Biochemist: The surface this antibody Fv covers is a mostly helical face of a hemerythrin family protein from Betaproteobacteria.

The target is: MSMMEWNDNLVLGHSRIDADHKRLVGLINQLSDAMAGGKGKNVCGHVLDELIAYTRTHFAMEEQLMATHRYARALDHKTEHAKLVEEVLDFKSKYDAGTVTLSVSLLRFLVEWLTHHILESDKDLAQAIPPG

The starting Fv is: VH: EVQLVESGGGLVKPGGSLKLSCTASGFTFSDYYMSWVRQTPEKRLEWVAFIRYGGSYGYYPDTVKGRFTISRDNAENTLYLQMSSLKSEDTAIYYCARRKGLRFEYWGLGTTLTVSS VL: DIQMTQSPSSLSASLGGRVTITCKASQDVNSILAWYQHKPGKGPRLLIHYADELQPGIPSRFSGSGSGRDYSFSISNLEPEDVATYYCLQTFNGYSFGAGTKLELK

Folding the sequences together gives this model.
């Protein structure tokens, strides 16, 4: 069973946002698969790096959309982005130092965060701008 | 140690207004989304509103949108719900809840609103 | 809107026994499903999130399971303090509570 199932309820109707979200779901599932397959710290660390890098790219794209369209709730949305980036970078630093390990609880945090981001924060953004 | 204390409930006539308060302690208030959830006389639970960290905008279901305003004062560790154009179906116990991710982790004891002629 | 069908609406069980409560979602909620305990005069208490993960401080006699649309909640070794109304909540898309299950002891 995938850690996070992509389905029609996650589709917001903005082509670029939807494509990025689908890839983020895929990366969470790749991290889950690497953990379940007993991959070593370096393989799991690489998948985690890809997830973090893509998340930051996705946030940068959304922040450009918010600026271009003068999105009224941009500050709240950017604060949400900044808090997640802070959390995942802190985790990655500890992971590289060997003081924490990947866990199902981390994966569940990412799934819950991404679900909230898609269906509350980005839904509000997508409704306020033209389809991509 | 987490404590949420609601106040301001009472009896109001239809069309009236009332403001609820919730005082928080035992945690860093500004690090959490806050929410209101209500329990109807039929014992059903319904989400009413949430507000993000900075408190610029509230989020509402259609049943209360335009009539209710959630707000927060992070300096005073206090959450508010301003309710107007009240209807009999707004009669409920109103709970303040701390939200982490998609979870209502901690709830207060509730404050009762009765909307009746 | 996602509808949650919670069953049964009430049940009665003996001390030390086991009960199971179910919630069925009208669509897949990706295990983003929580269970709450509510006692009169108190606020609801989060017991389980993500279908099966116990909150810190919640006794292990509480458990949850399920995926997709079908979720279950069980209490084993029932104690007098377990008399309450129990609710499921999906938060995958919007907020939908089950109608509640009132648990009484025989």
């Amino acid at each position: 069973m995938s850690m996070m199932e992509w389905n029609d309820n996650l589709v917001l109707g903005h082509s670029r946002i939807d494509a990025d979200h689908k890839r983020l779901v895929g990366l969470i599932n790749q991290l889950s698969d690497a953990m379940a397959g007993g991959k070593g710290k370096n393989v799991c660390g690489h998948v985690l790096d890809e997830l973090i890098a893509y998340t930051r790219t996705h946030f940068a794209m959304e922040e450009q959309l918010m600026a271009t369209h003068r999105y009224a709730r941009a500050l709240d949305h950017k604060t949400e982005h900044a808090k997640l980036v802070e959390e995942v970078l802190d985790f990655k630093s500890k992971y590289d130092a060997g003081t924490v390990t990947l866990s199902v609880s981390l994966l569940r945090f990412l799934v819950e965060w991404l679900t909230h981001h898609i269906l509350e924060s980005d839904k509000d953004l997508a409704q306020a701008i033209p389809p991509g | 140690e987490v404590q949420l204390v609601e106040s301001g409930g009472g009896l109001v006539k239809p069309g009236g207004s009332l403001k609820l308060s919730c005082t928080a302690s035992g945690f860093t208030f500004s690090d959490y989304y806050m929410s209101w959830v209500r329990q109807t006389p039929e014992k059903r639970l319904e989400w009413v509103a949430f507000i993000r960290y900075g408190g610029s905008y509230g989020y509402y279901p259609d049943t209360v949108k335009g009539r209710f305003t959630i707000s927060r004062d992070n300096a005073e560790n206090t959450l508010y719900l301003q309710m107007s154009s009240l209807k009999s179906e707004d009669t409920a116990i109103y709970y303040c809840a701390r939200r982490k991710g998609l979870r209502f982790e901690y709830w207060g004891l509730g404050t009762t609103l009765t909307v009746s002629s | 809107d996602i509808q949650m069908t919670q069953s049964p609406s009430s049940l009665s069980a003996s001390l030390g026994g086991r009960v199971t409560i179910t919630c069925k979602a009208s669509q897949d909620v990706n295990s983003i499903l929580a269970w709450y305990q509510h006692k009169p005069g108190k606020g609801p208490r989060l017991l389980i999130h993500y279908a099966d993960e116990l909150q810190p401080g919640i006794p292990s006699r509480f458990s949850g399971s399920g995926s997709g649309r079908d979720y279950s909640f069980s209490i084993s070794n029932l104690e007098p303090e377990d008399v309450a109304t129990y609710y499921c909540l999906q938060t995958f898309n919007g907020y939908s509570f089950g109608a509640g299950t009132k648990l009484e002891l025989k």

How should I read the mutants?

Structural biologist: Every structure and binding effect here comes from computation, not measurement. Each mutant is compared with the parent, the best design so far. Antibody residues are marked heavy or light, and all others are the target's. Numbering is sequential along each chain.

Biochemist: Is light p.Glu53Arg a gain, a loss or neutral?

Structural biologist: A large predicted loss. Light Glu53, in CDR-L2, forms a salt bridge with Arg108. The mutant cannot be placed reliably, but setting one arginine against another probably turns attraction into repulsion. The parent stays.

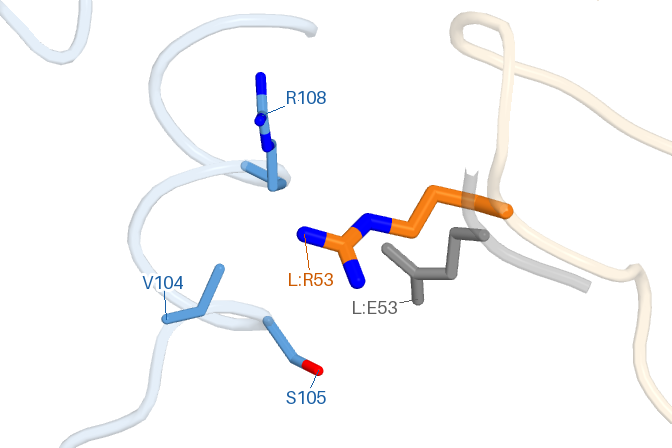
Light p.Glu53Arg beside target Ser105 and Arg108, with the old side chain gray, the new one orange and target residues blue. These views use one predicted model apiece and draw its polar contacts as dashes; the description keeps to bonds found in a majority of the models.

Biochemist: What does heavy p.Arg52Asp do to binding?

Structural biologist: It severely impairs predicted binding. Heavy Arg52, in CDR-H2, rests against Asp76 and Ser121 and hydrogen-bonds to the serine. No dependable complex emerges for the mutant, though I infer that a short carboxylate is unwelcome among Asp76, Glu80 and Glu120.

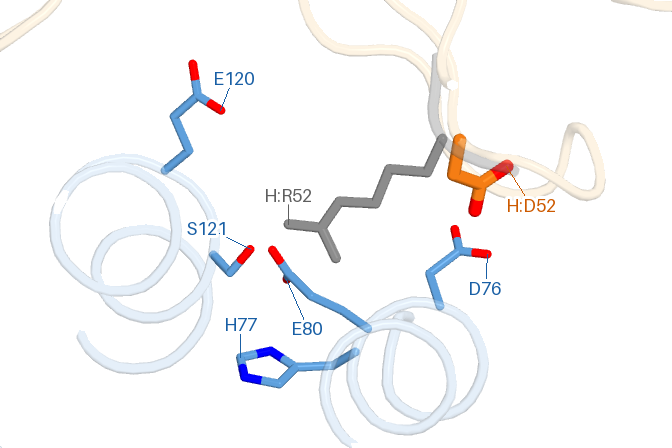
Heavy p.Arg52Asp laid onto the parent's pose, near target Asp76, Glu80, Glu120 and Ser121.

Biochemist: How does light p.Asp52Asn compare with the parent?

Structural biologist: It falls short in predicted affinity. This CDR-L2 residue trades its salt bridge with Arg108 for a hydrogen bond. Elsewhere, light Asn93 loses Leu119, while heavy Tyr53 reaches Glu80 and heavy Tyr57 hydrogen-bonds to Arg73. With several contacts shifting, the missing charge need not be the cause.

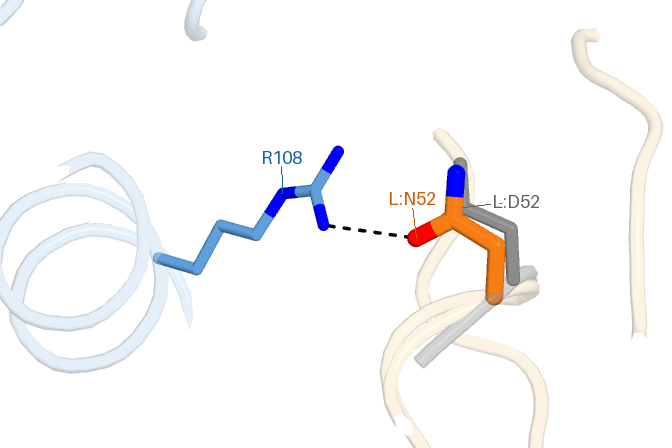
Light p.Asp52Asn beside target Arg108.

Biochemist: If I introduce heavy p.Asp31Trp/light p.Tyr50Lys, does binding go down?

Structural biologist: Yes, predicted binding drops sharply. In the parent, heavy Asp31 in CDR-H1 pairs with Lys83, and light Tyr50 in CDR-L2 lies against Arg108 and Val111. The mutant's placement is uncertain. Lysine may repel Arg108, or tryptophan may be too bulky, but the two effects cannot be separated.

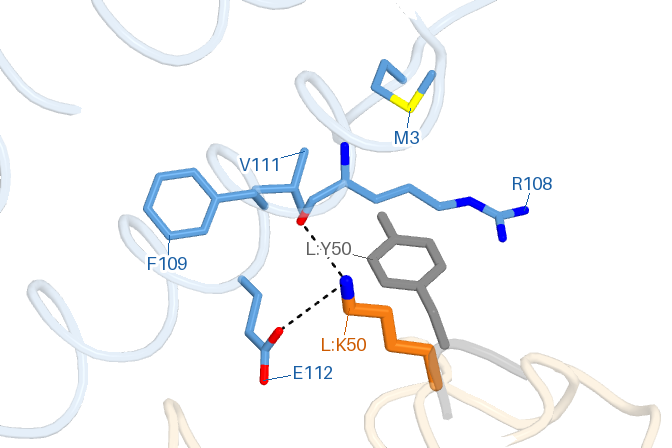
Light p.Tyr50Lys near target Arg108, Val111 and Glu112.

Biochemist: How would you label light p.Asn93Leu?

Structural biologist: A predicted gain, and it becomes the parent. Light Asn93, in CDR-L3, touches Leu119; leucine keeps that contact and adds Asn9. A nonpolar side chain plausibly suits Leu119 better than an amide does. Further away, heavy Tyr53 gains Glu80 and heavy Tyr59 gains contacts with Arg73 and Asp124, while heavy Arg52 releases Ser121.

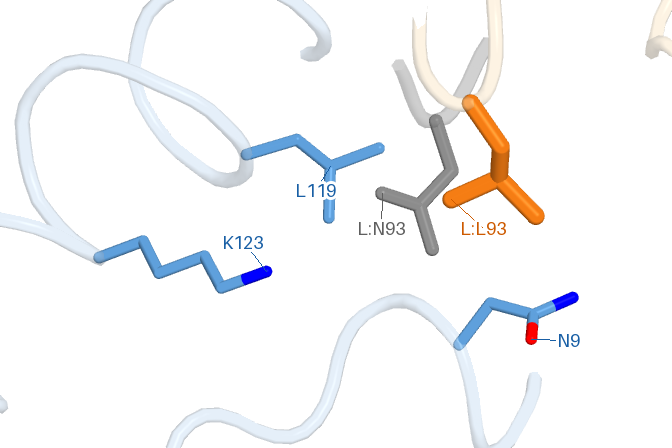
Light p.Asn93Leu near target Asn9, Leu119 and Lys123.

Biochemist: Explain what heavy p.Asp31Phe does.

Structural biologist: It leaves predicted binding essentially unchanged, so the aspartate stays. The salt bridge to Lys83 disappears and the ring only grazes that lysine. The pair apparently contributes little, as is common when water competes for charged groups.

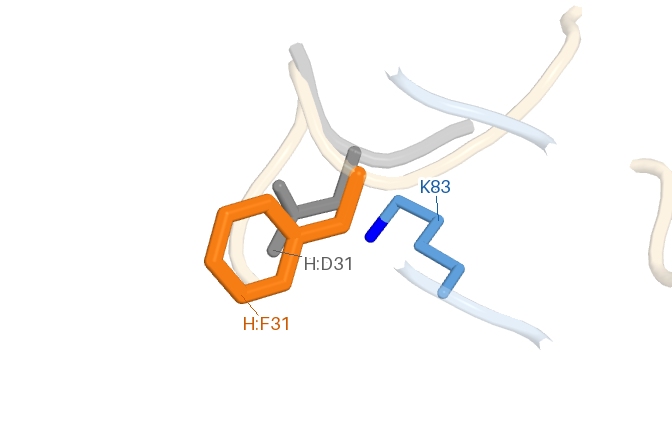
Heavy p.Asp31Phe beside target Lys83.

Biochemist: How does heavy p.Gly101Leu compare with the parent?

Structural biologist: It outperforms the parent in predicted affinity and is carried forward. Glycine at this CDR-H3 position has no lasting contact, whereas leucine nestles against Phe109, Glu112 and Trp113. Neighbouring heavy Leu102 also gains packing and a backbone hydrogen bond with Glu112, which light Tyr50 stops touching. The likely benefit is covering aromatic surface that glycine leaves unused.

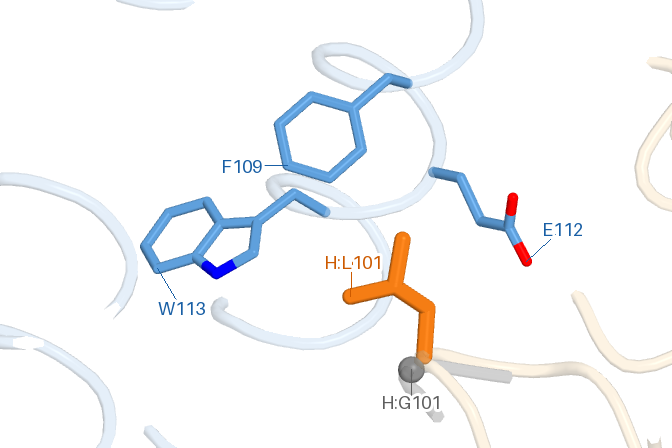
Heavy p.Gly101Leu with target Phe109, Glu112 and Trp113.

Biochemist: Does binding go down with light p.Glu53Asp?

Structural biologist: No, it is predicted to hold steady, and the parent stays. The glutamate currently bridges to Arg108 and hydrogen-bonds to Ser105. The shorter aspartate keeps only the salt bridge, and heavy Tyr33 loses its hydrogen bond to His116. Taken with the arginine mutant, this suggests that charge matters more than reach here.

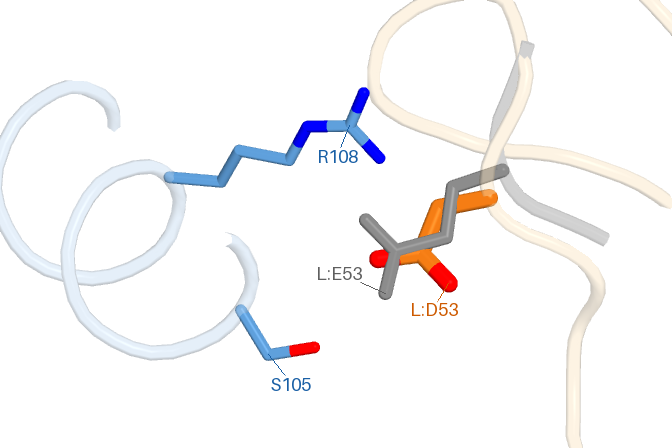
Light p.Glu53Asp beside target Ser105 and Arg108.

Biochemist: Gain, loss or neutral for heavy p.Tyr33His/p.Phe50Tyr?

Structural biologist: A predicted loss. Heavy Tyr33, in CDR-H1, hydrogen-bonds to Glu80 and His116 and leans on the latter; histidine engages only Glu80. Heavy Phe50, in CDR-H2, presses against Glu120, while tyrosine merely skims Glu80, His116 and Glu120. Heavy Arg52 also loses a salt bridge to Asp124, and light Leu93 loses Leu119. Looser packing may be responsible, but I cannot assign it to either mutation.

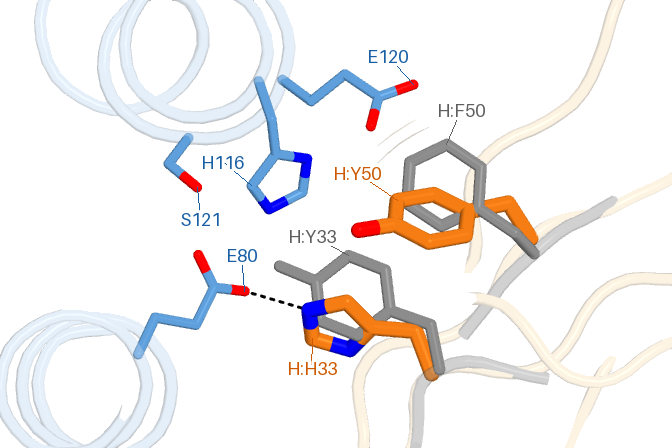
Heavy p.Tyr33His/p.Phe50Tyr near target Glu80, His116 and Glu120.

Biochemist: What is the effect of heavy p.Ser56Asp?

Structural biologist: Modelled binding is about the same, so it is not adopted. This CDR-H2 serine only brushes Asp76, and aspartate puts a like charge close by. Heavy Arg99 gains a hydrogen bond to His116, while light Phe92 loses Leu119. The contacts do not explain why the repulsion is tolerated.

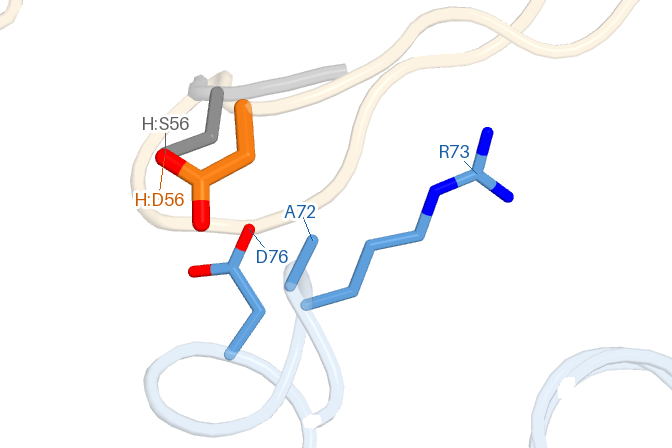
Heavy p.Ser56Asp near target Ala72, Arg73 and Asp76.

Biochemist: Where does heavy p.Arg52Tyr stand against the parent?

Structural biologist: It matches it closely in predicted affinity, and the arginine stays. In this parent, heavy Arg52 forms salt bridges with Glu80 and Asp124. Tyrosine gives those up, but preserves the Asp76 packing and Ser121 hydrogen bond and adds His116. Heavy Arg99 also bonds to His116, while heavy Tyr53 loses Glu80 and heavy Tyr59 its bond to Asp124. Positive charge seems dispensable, so aspartate's trouble is probably its negative charge or short reach.

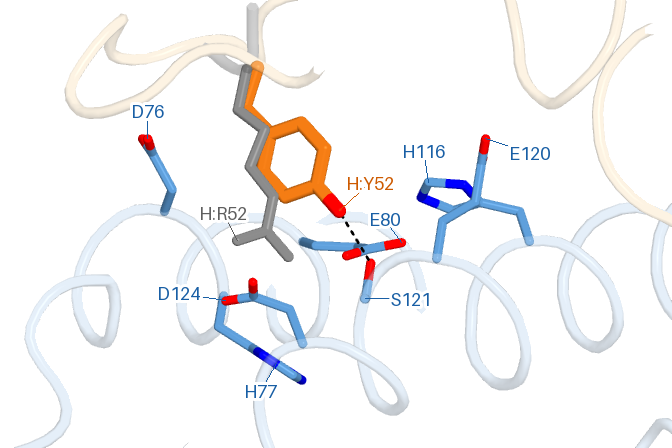
Heavy p.Arg52Tyr among target Asp76, Glu80, His116, Ser121 and Asp124.

Biochemist: If I introduce heavy p.Leu101Phe, does binding fall?

Structural biologist: Yes, it is predicted to drop. The ring keeps Phe109, Glu112 and Trp113 and even reaches His116. However, heavy Leu102 loses its packing and backbone hydrogen bond with Glu112, which light Tyr50 now touches, and light Ile32 leaves Thr115. The larger, stiffer side chain may win its own contacts by displacing its neighbours.

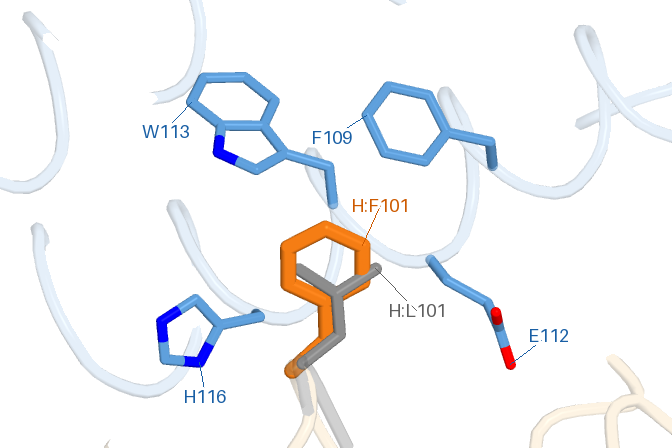
Heavy p.Leu101Phe with target Phe109, Glu112, Trp113 and His116.

Biochemist: Which label fits light p.Asp52Phe?

Structural biologist: Neutral by prediction, so the parent stands. The salt bridge gives way to a ring lying against Arg108. Light Glu53 gains packing with Ser105, while heavy Tyr33 loses its His116 hydrogen bond and light Ile32 loses Thr115. Aromatic rings often pair well with arginine, so phenylalanine may compensate for the lost charge in a way asparagine cannot, although those mutants have different parents.

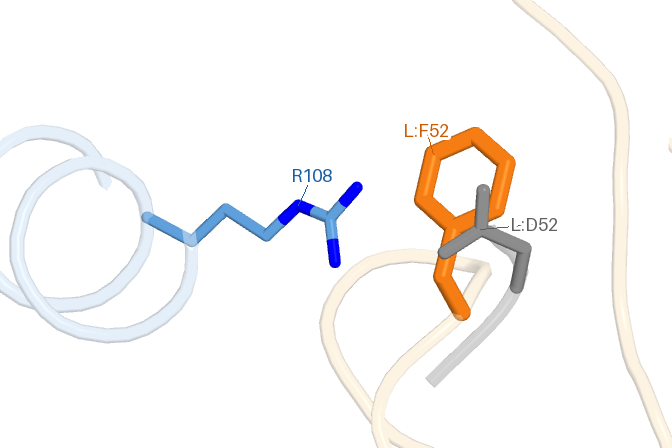
Light p.Asp52Phe beside target Arg108.

Biochemist: What does heavy p.Tyr33Leu do?

Structural biologist: It leaves computed binding about unchanged and is not kept. Leucine gives up the hydrogen bonds to Glu80 and His116 and hardly reaches the histidine. Heavy Arg52 swaps its Asp124 salt bridge for a bond to the Glu120 backbone, and light Phe92 and light Leu93 both lose Leu119. The contacts do not account for so mild an outcome, but the tyrosine appears replaceable.

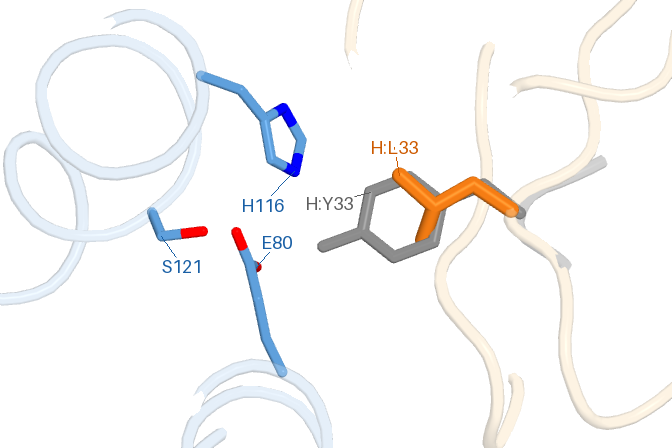
Heavy p.Tyr33Leu near target Glu80, His116 and Ser121.

Biochemist: How does light p.Ile32Leu/p.Tyr95Arg compare?

Structural biologist: It outperforms the parent in predicted affinity and replaces it. In CDR-L1, light Leu32 touches Thr115 just as isoleucine does. In CDR-L3, light Arg95 turns a hydrogen bond with Glu120 into a salt bridge. Heavy Arg99 gains a bond to His116 and light Tyr50 regains Glu112, while heavy Leu102 loses its backbone bond there. The new charge pair is a plausible cause, but neither mutation is examined alone.

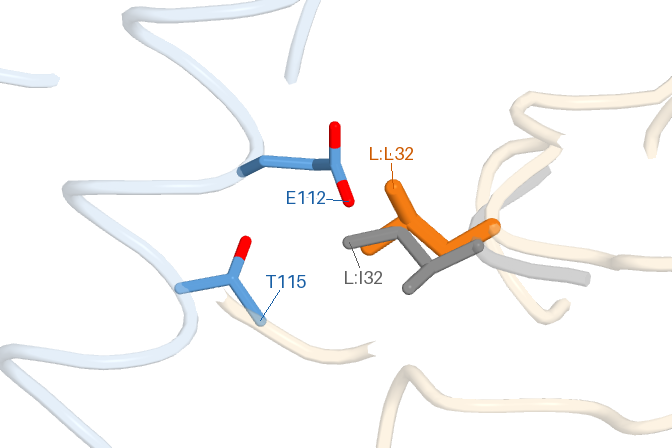
Light p.Ile32Leu near target Glu112 and Thr115.

Biochemist: Which design is best overall?

Structural biologist: The one carrying heavy p.Gly101Leu and light p.Ile32Leu/p.Asn93Leu/p.Tyr95Arg. It is predicted to bind far better than the starting Fv, with a confidently modelled interface.

Its sequence is: VH: EVQLVESGGGLVKPGGSLKLSCTASGFTFSDYYMSWVRQTPEKRLEWVAFIRYGGSYGYYPDTVKGRFTISRDNAENTLYLQMSSLKSEDTAIYYCARRKLLRFEYWGLGTTLTVSS VL: DIQMTQSPSSLSASLGGRVTITCKASQDVNSLLAWYQHKPGKGPRLLIHYADELQPGIPSRFSGSGSGRDYSFSISNLEPEDVATYYCLQTFLGRSFGAGTKLELK

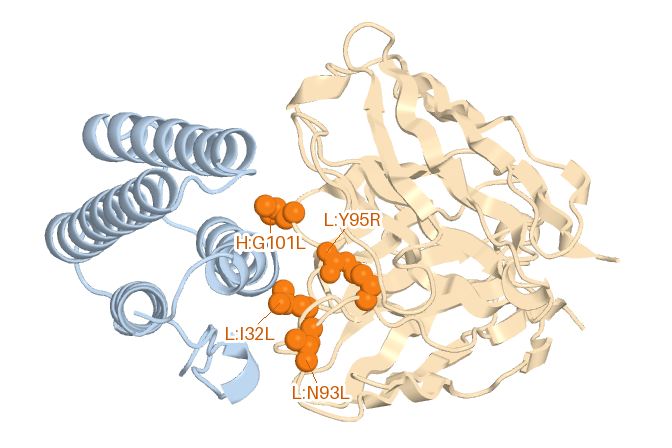
The whole final complex, with the target pale blue, the binder pale orange and side chains that differ from the start as orange spheres.

Biochemist: So what does this target want from a binder?

Structural biologist: The predictions favor leucine on its nonpolar patches: at heavy 101 against Phe109 and Trp113, and at light 93 against Leu119. They also favor complementary charge, with either acid at light 53 facing Arg108, and arginine at light 95 facing Glu120, the latter supported only together with light Leu32. Heavy Arg99 and heavy Arg103 pair with Glu120 and Glu112, though neither is varied. Heavy 52 accepts arginine or tyrosine, light 52 accepts aspartate or phenylalanine, and heavy 31, 33 and 56 each tolerate a substitution without benefit.

They disfavor arginine at light 53, aspartate at heavy 52, asparagine at light 52 and phenylalanine at heavy 101. Light Tyr50 and heavy Phe50 are prudent to keep, although the evidence comes only from double mutants.